# Changes to an antibody Fv modelled against CspG

The target was cold shock-like protein CspG from Escherichia coli: MSNKMTGLVKWFNADKGFGFITPDDGSKDVFVHFTAIQSNEFRTLNENQKVEFSIEQGQRGPAAANVVTL

The starting Fv, with heavy chain (HC) and light chain (LC) each numbered sequentially, was: VH: EVQLVESGGGLVKPGGSLRLSCAASGFIFSDFNYHWVRQTPEKRLEWVATIRLLTGKTYFPDSVKGRFTISRDNAKNSLYLQMNSLRAEDTAVYYCARSNPSPDLGDADSRFVWGQGTTVTVSS VL: DIVMTQTPLSLSVTPGQPASISCKSSQRLLDELGYNSLNWYLQKPGQSPQLLIYYASKRESGVPDRFSGSGSGTDFTLKISRVEAEDVGVYYCMQDYDSPLTFGGGTKVEIK

Here is the predicted structure of the unmutated complex.
Amino acid sequence: MSNKMTGLVKWFNADKGFGFITPDDGSKDVFVHFTAIQSNEFRTLNENQKVEFSIEQGQRGPAAANVVTL
Amino acid sequence: EVQLVESGGGLVKPGGSLRLSCAASGFIFSDFNYHWVRQTPEKRLEWVATIRLLTGKTYFPDSVKGRFTISRDNAKNSLYLQMNSLRAEDTAVYYCARSNPSPDLGDADSRFVWGQGTTVTVSS
Amino acid sequence: DIVMTQTPLSLSVTPGQPASISCKSSQRLLDELGYNSLNWYLQKPGQSPQLLIYYASKRESGVPDRFSGSGSGTDFTLKISRVEAEDVGVYYCMQDYDSPLTFGGGTKVEIK
């Protein structure tokens, strides 16, 4: 079971395929990789986009998983 | 397992054209950026094209800009290099390569992987 | 374009002795995540280049621990603590920080 969270995309570099999400609960910004974005066609995010996500441990620490745009 | 296999090289006269193909297998083709890199007879490595998957942007050095184009067909797991107006200086072994656009993937997905190469000779 | 300058152009090394190769970039390769987008490759005779080090200091799977990379910003070093016969070939640094991707001129390592 994963804990779903919400937040705003702080920034996302579509050319490099990663960025950060600022969680709504005030916790630290979370790394997001394009492969975590649940989309059939375009796996990018826009600054200030609202998202739902869970947190998993990545190679550099916590990372967003199952990211869905809201 | 992970394989990139180039084809389409050969002998061509100056001013001619060639289309190189790169067949990929053993991984999810749509998850990576792709490149063409050539090695000159002097053993110098020169990058000649990139296509960035997420943006679709293509990049070329001045030496080939306007003459080469890079494309992909995700349905066929294939990468292409169209080379026009070929010059003697374009003689090289051409490699296709994939790269991971992000540093935070696992070891298997973080590598820059090369094919075996296909030889292009531009000569009268 | 980011210029990558490798030195020396060649090394002749007694087996079992260390080797060191320098790579300098014309601009910083440190990204916003704190990674240096600098890679090291070895091309053994008759083979395509193989990845040794990525992110300046991380060894690729299967690469012996006698290979190490270091450096940050614009100055990077590949070290081989004890050169073996199988390490012969041409070493290249490469940046993938920005397009176009660029390579160093290569360093030929051979056994004397």

All structures and outcomes here were computed, and none was confirmed by experiment.

## Design 1: HC Lys57Glu and Pro101Tyr

With HC Lys57Glu and Pro101Tyr, the Fv was predicted to bind as poorly as the starting sequence, which remained the template for further changes. The changes reversed a charge in CDR-H2 and put an aromatic ring in CDR-H3. Neither Fv could be placed reliably on the target, so no contacts could be compared.

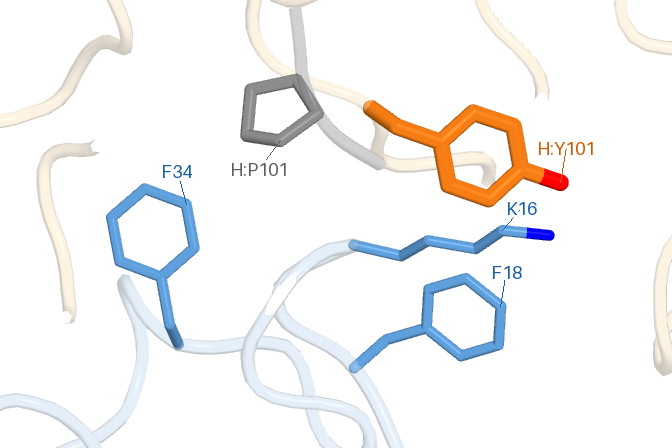
HC Pro101Tyr, with the old side chain in gray, the new one in orange, and target Lys16, Phe18 and Phe34 in blue. The close-ups each come from a single predicted structure, whose polar contacts are dashed; some don't hold up in repeat predictions, and the text doesn't count them.

## Design 2: HC Leu54Gln, Asn100Gln and Ser102Gly

HC Leu54Gln, Asn100Gln and Ser102Gly made no difference to predicted binding. CDR-H2 became more polar, while CDR-H3 gained a longer amide and a more flexible backbone. The Fv still had no well-defined position on the target, and the template stayed.

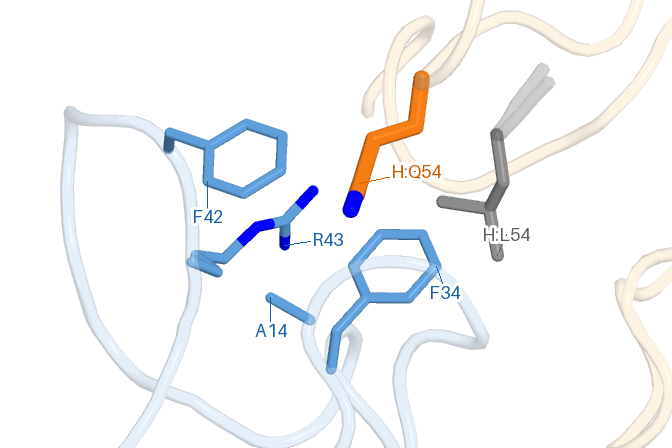
HC Leu54Gln with target Ala14, Phe34, Phe42 and Arg43, the old binder overlaid on the new pose.

## Design 3: HC Asp31Leu, Arg52Lys and Leu105Gln

The design carrying HC Asp31Leu, Arg52Lys and Leu105Gln was computed to bind as weakly as the template. It removed a charge from CDR-H1, exchanged basic residues in CDR-H2 and made CDR-H3 less hydrophobic. No dependable interface emerged, and the changes were dropped.

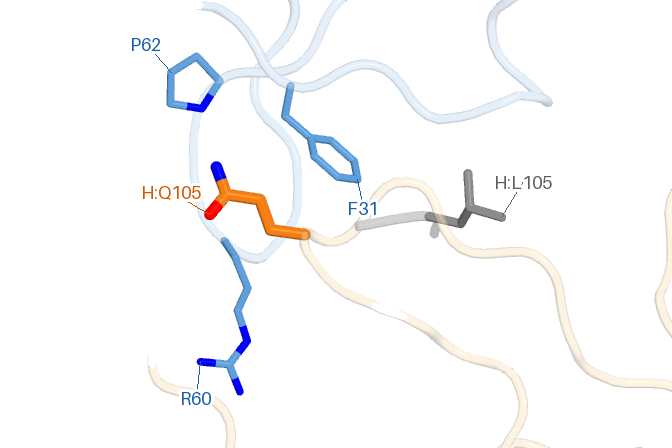
HC Leu105Gln with target Phe31, Arg60 and Pro62, the old binder overlaid on the new pose.

## Design 4: HC Asp31Val and Asp104Leu

When HC Asp31Val and Asp104Leu were introduced, the modelled complex was as poor as before. Replacing acidic residues with hydrophobic ones in CDR-H1 and CDR-H3 left the binding mode unresolved, and the template was unchanged.

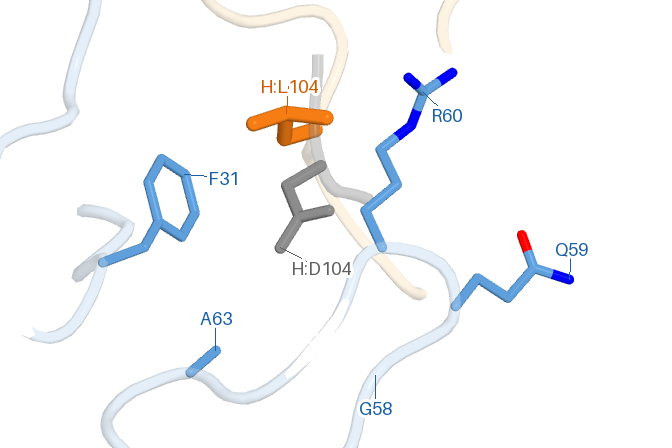
HC Asp104Leu with target Phe31, Gln59, Arg60 and Ala63.

## Design 5: HC Ser102Gly and Asp104Asn

With HC Ser102Gly and Asp104Asn, the Fv was predicted to bind more readily, and it became the template. It now took a defined position, with HC Gly102 in CDR-H3 making a backbone-to-backbone hydrogen bond to target Lys16. HC Asn104 had no consistent contact.

Glycine allows backbone angles that serine disfavors, which may have helped the loop reach the target. However, the same glycine had not helped alongside the other changes of design 2, and neither change here could be credited alone.

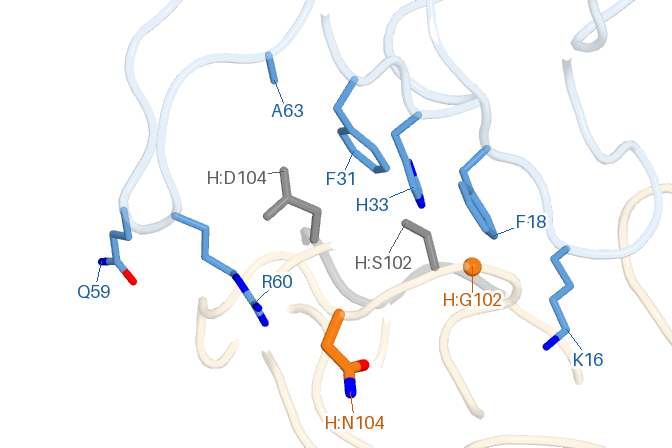
HC Asp104Asn and Ser102Gly with target Lys16, Phe18, Phe31, His33 and Arg60.

## Design 6: HC Lys57Arg and Asn104Asp

HC Lys57Arg and Asn104Asp probably impaired predicted binding and were not kept. The first preserved a positive charge in CDR-H2, and the second restored a negative one in CDR-H3. The Fv's placement became uncertain, although neither replaced residue had steadily touched the target, so the contacts did not explain the result.

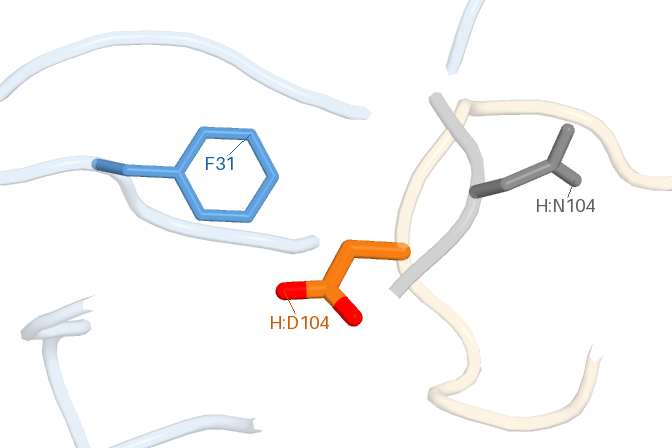
HC Asn104Asp with target Phe31.

## Design 7: HC Gly106Trp and Ala108Ile

The design carrying HC Gly106Trp and Ala108Ile was computed to bind more weakly than the template, which stayed. In CDR-H3, HC Gly106 had only brushed target Gln59 and Arg60, and HC Ala108 had made no lasting contact. With both enlarged, the Fv had no clear binding mode. The added bulk, or the loss of glycine's flexibility, may have distorted the loop.

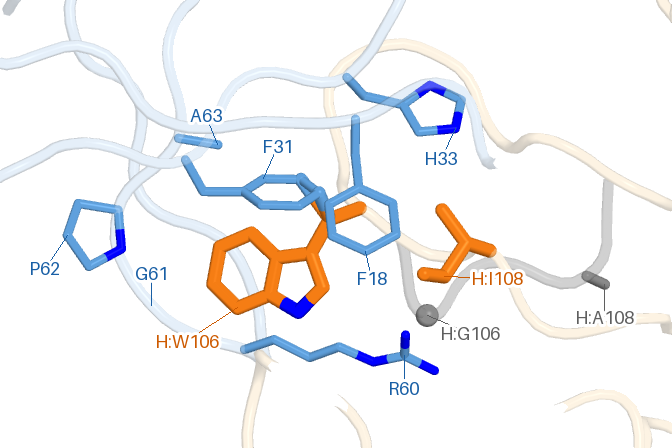
HC Gly106Trp and Ala108Ile with target Phe18, Phe31, His33 and Arg60, the old binder overlaid on the new pose.

## Design 8: HC Asn33Asp, Leu53Ile and Lys57Arg

When HC Asn33Asp, Leu53Ile and Lys57Arg were introduced, the modelled complex was far tighter, and all three entered the template. The changed residues themselves touched little. HC position 33, in CDR-H1, had no steady contact before or after. In CDR-H2, HC Ile53 only grazed target Phe34, against which the leucine had packed, and HC Arg57 just reached target Asp15.

The new contacts arose mostly elsewhere. HC Asp31 settled against target Thr35, HC Thr55 hydrogen-bonded to target Asp15, and the HC Pro101 backbone bonded to target His33, while HC Leu54 left target Ala14. The changes may together have adjusted how the loops sat, though their separate shares were unknown.

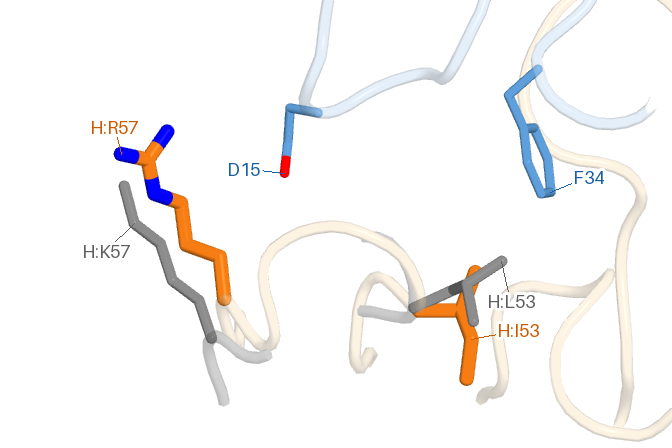
HC Leu53Ile and Lys57Arg with target Asp15 and Phe34.

## Design 9: HC Pro103Glu and Asn104Trp

With HC Pro103Glu and Asn104Trp, the Fv was predicted to bind far less readily, and the template stayed. In CDR-H3, HC Pro103 had rested against target Phe18 and Phe31, and the HC Asn104 backbone had hydrogen-bonded to target Arg60. The glutamate instead bonded to target His33, while the tryptophan lay across target Phe31 and Gly58 through Gly61, bonding to the last one's backbone.

The Fv shifted. HC Ile53 and Leu54 gained packing against target Phe34 and Ala14 respectively, but HC Thr55 lost its hold on target Asp15, and HC Arg52 traded its salt bridge there for a bond to the backbone. A carboxylate likely suited the aromatic patch less than proline's nonpolar ring did, and the new contacts apparently failed to compensate.

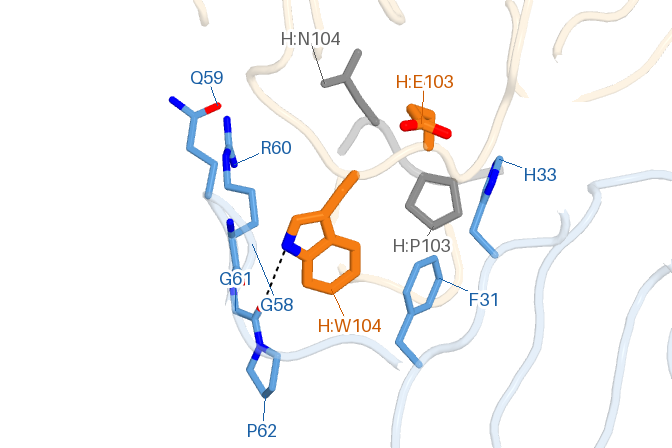
HC Asn104Trp and Pro103Glu with target Phe31, His33 and Gly58 through Pro62.

## Design 10: HC Asn100His, Gly102Tyr and Asn104Trp

HC Asn100His, Gly102Tyr and Asn104Trp greatly impaired predicted binding and were discarded. HC Asn100 had hydrogen-bonded to target His33, and the backbones of HC Gly102 and Asn104 to target Lys16 and Arg60 respectively. With three aromatic replacements, the Fv could not be positioned reliably. This stretch of CDR-H3 may have approached the target too closely to accept such bulk.

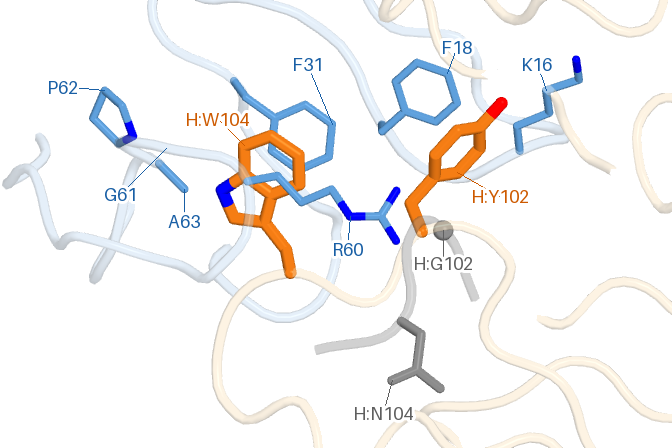
HC Asn104Trp and Gly102Tyr with target Lys16, Phe18, Phe31 and Arg60, the old binder overlaid on the new pose.

## Design 11: HC Thr55Lys and Pro103Met

The design carrying HC Thr55Lys and Pro103Met was computed to bind far more weakly than the template and was dropped. HC Thr55 had packed against and hydrogen-bonded to target Asp15, and HC Pro103 had sat on target Phe18 and Phe31. Lysine can pair with an acid and methionine with aromatic rings, yet no trustworthy interface remained. Threonine's compact shape or proline's rigidity may have mattered more than that chemical match.

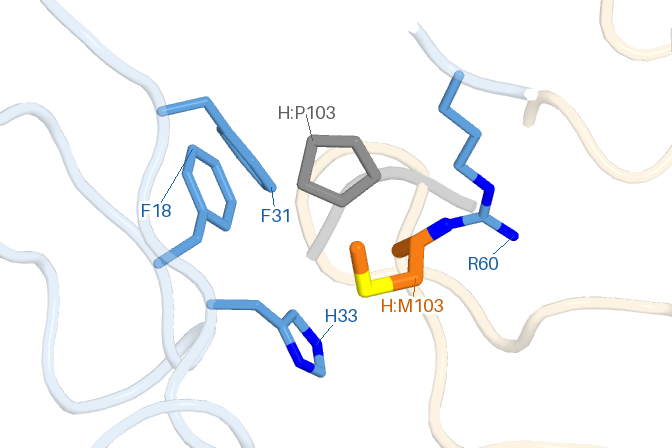
HC Pro103Met with target Phe18, Phe31, His33 and Arg60.

## Design 12: HC Ser30Gln and Asp107Ser

When HC Ser30Gln and Asp107Ser were introduced, the modelled complex was about as tight as before, so the template stayed. HC position 30, in CDR-H1, kept its hydrogen bond to target Arg43, plausibly because it bonded through its backbone. In CDR-H3, HC Ser107 made a backbone bond to target Gln59, which the aspartate had only skimmed. LC Tyr55 also gained a hydrogen bond to target Arg60, but these additions brought no evident benefit.

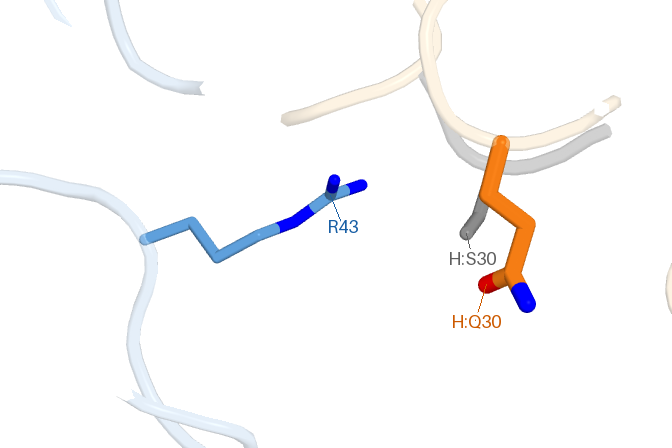
HC Ser30Gln with target Arg43.

## Design 13: HC Leu54Gln and Pro103Gly

With HC Leu54Gln and Pro103Gly, the Fv was predicted to bind far less readily, and neither change was kept. HC Leu54 had leaned on target Phe34, and HC Pro103 on target Phe18 and Phe31. The binding mode was now undefined, possibly because a polar amide and a flexible glycine offered those rings too little nonpolar surface.

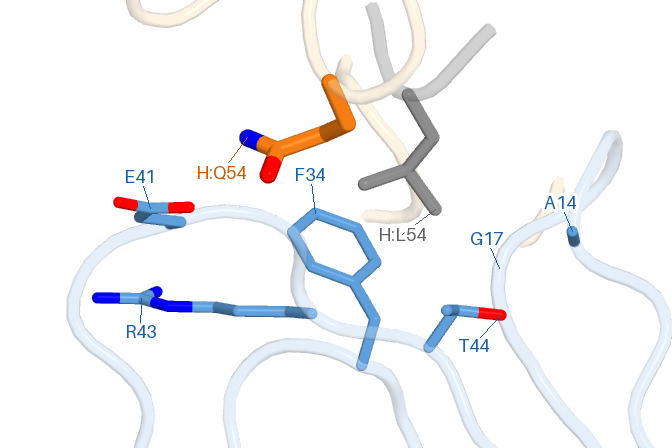
HC Leu54Gln with target Ala14, Phe34, Arg43 and Thr44.

## Design 14: HC Ser30Gln and Asp31Ser

HC Ser30Gln and Asp31Ser sharply reduced predicted binding, and the template stayed. In CDR-H1, the HC Ser30 backbone had bonded to target Arg43, while HC Asp31 had formed a salt bridge with that arginine and touched target Thr35. The changed Fv had no reliable placement. Since design 12 had tolerated HC Ser30Gln, losing the aspartate was the likelier cause.

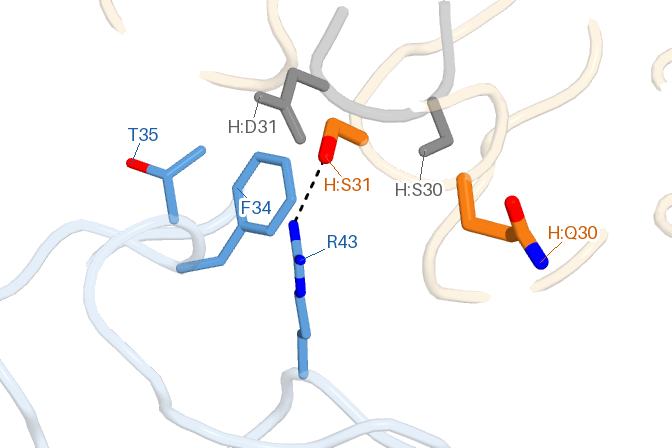
HC Asp31Ser and Ser30Gln with target Phe34, Thr35 and Arg43.

## Design 15: HC Arg52Lys and Asn104Asp

The design carrying HC Arg52Lys and Asn104Asp was computed to bind slightly more strongly than the template and replaced it. In CDR-H2, HC Lys52 still lay against target Asp15, but hydrogen-bonded to its backbone in place of the arginine's salt bridge. HC Asp104 kept the backbone bond to target Arg60, and HC Leu54 and Thr55 both gained contact with target Ala14.

A closer CDR-H2 fit may have explained the small gain, though neither change was isolated. HC Asn104Asp had also been part of the probable loss in design 6, so its own effect remained unclear.

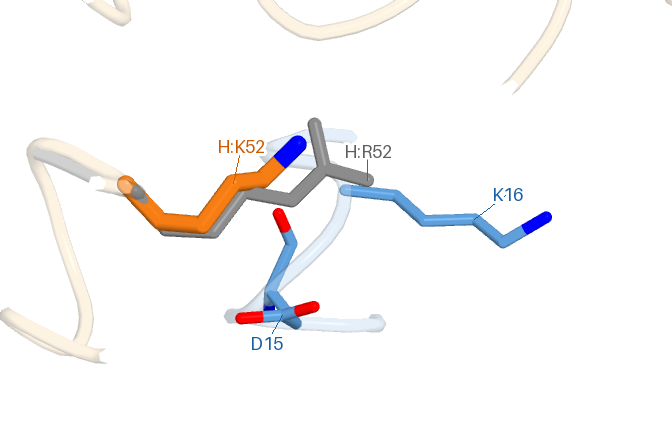
HC Arg52Lys with target Asp15 and Lys16.

## Design 16: HC Ser30Lys and Ser99Glu

When HC Ser30Lys and Ser99Glu were introduced, the modelled complex was far weaker, and the template stayed. HC Lys30 kept the backbone bond to target Arg43 but brought a positive charge close to it. HC position 99, in CDR-H3, had no steady contact in either form.

HC Asp31 lost its packing with target Thr35, HC Leu105 with target Phe31, and LC Glu32 with target Phe18. Meanwhile, HC Leu54 reached target Thr44, and HC Asp104 reached target Phe31 and Gly58. Repulsion was a plausible cause, since neutral glutamine had been tolerated at HC position 30 in design 12, but the new glutamate could also have disturbed CDR-H3.

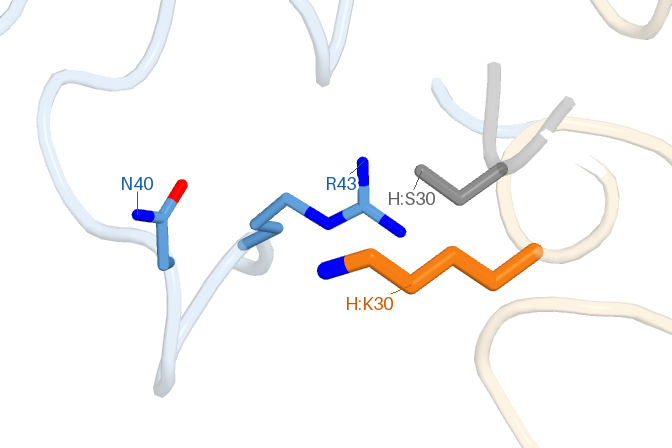
HC Ser30Lys with target Asn40 and Arg43.

## The final design and what the predictions favored

Design 15 was the best overall, carrying HC Asn33Asp, Arg52Lys, Leu53Ile, Lys57Arg and Ser102Gly, with HC position 104 back at its original aspartate. It was predicted to bind far better than the starting Fv, with moderate confidence in its interface.

Its sequence was: VH: EVQLVESGGGLVKPGGSLRLSCAASGFIFSDFDYHWVRQTPEKRLEWVATIKILTGRTYFPDSVKGRFTISRDNAKNSLYLQMNSLRAEDTAVYYCARSNPGPDLGDADSRFVWGQGTTVTVSS VL: DIVMTQTPLSLSVTPGQPASISCKSSQRLLDELGYNSLNWYLQKPGQSPQLLIYYASKRESGVPDRFSGSGSGTDFTLKISRVEAEDVGVYYCMQDYDSPLTFGGGTKVEIK

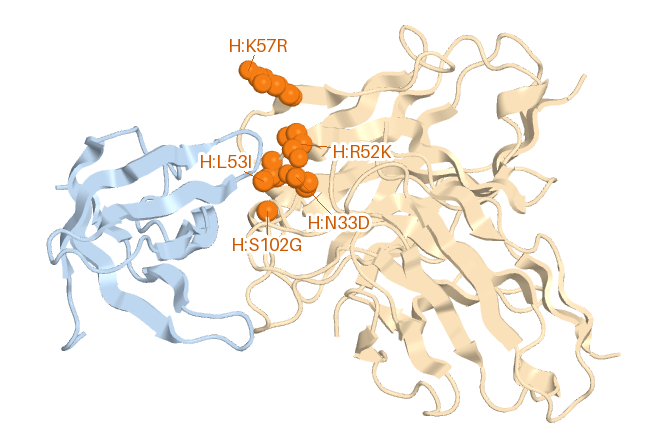
The whole final complex, with the target in pale blue, the binder in pale orange and side chains that differ from the start as orange spheres.

The predictions favored nonpolar side chains over the target's aromatic patch: HC Pro103 on target Phe18 and Phe31, HC Leu105 and LC Leu33 on target Phe31, and HC Leu54 and Pro101 on target Phe34. They also favored glycine at HC position 102, within a CDR-H3 whose backbone bonded to target Lys16, His33, Gln59 and Arg60.

Around that patch, they favored complementary polar groups. Acidic HC Asp31 paired with target Arg43, while HC Lys52, Thr55 and Tyr59 hydrogen-bonded to target Asp15. LC Asp31 paired with target Arg60, flanked by LC Tyr35 and Tyr55, although the LC was never varied.

Because changes always came in groups, the things to avoid were inferred: replacing HC Pro103, crowding CDR-H3 with large aromatic residues, removing the acid at HC position 31, and placing a positive charge beside target Arg43.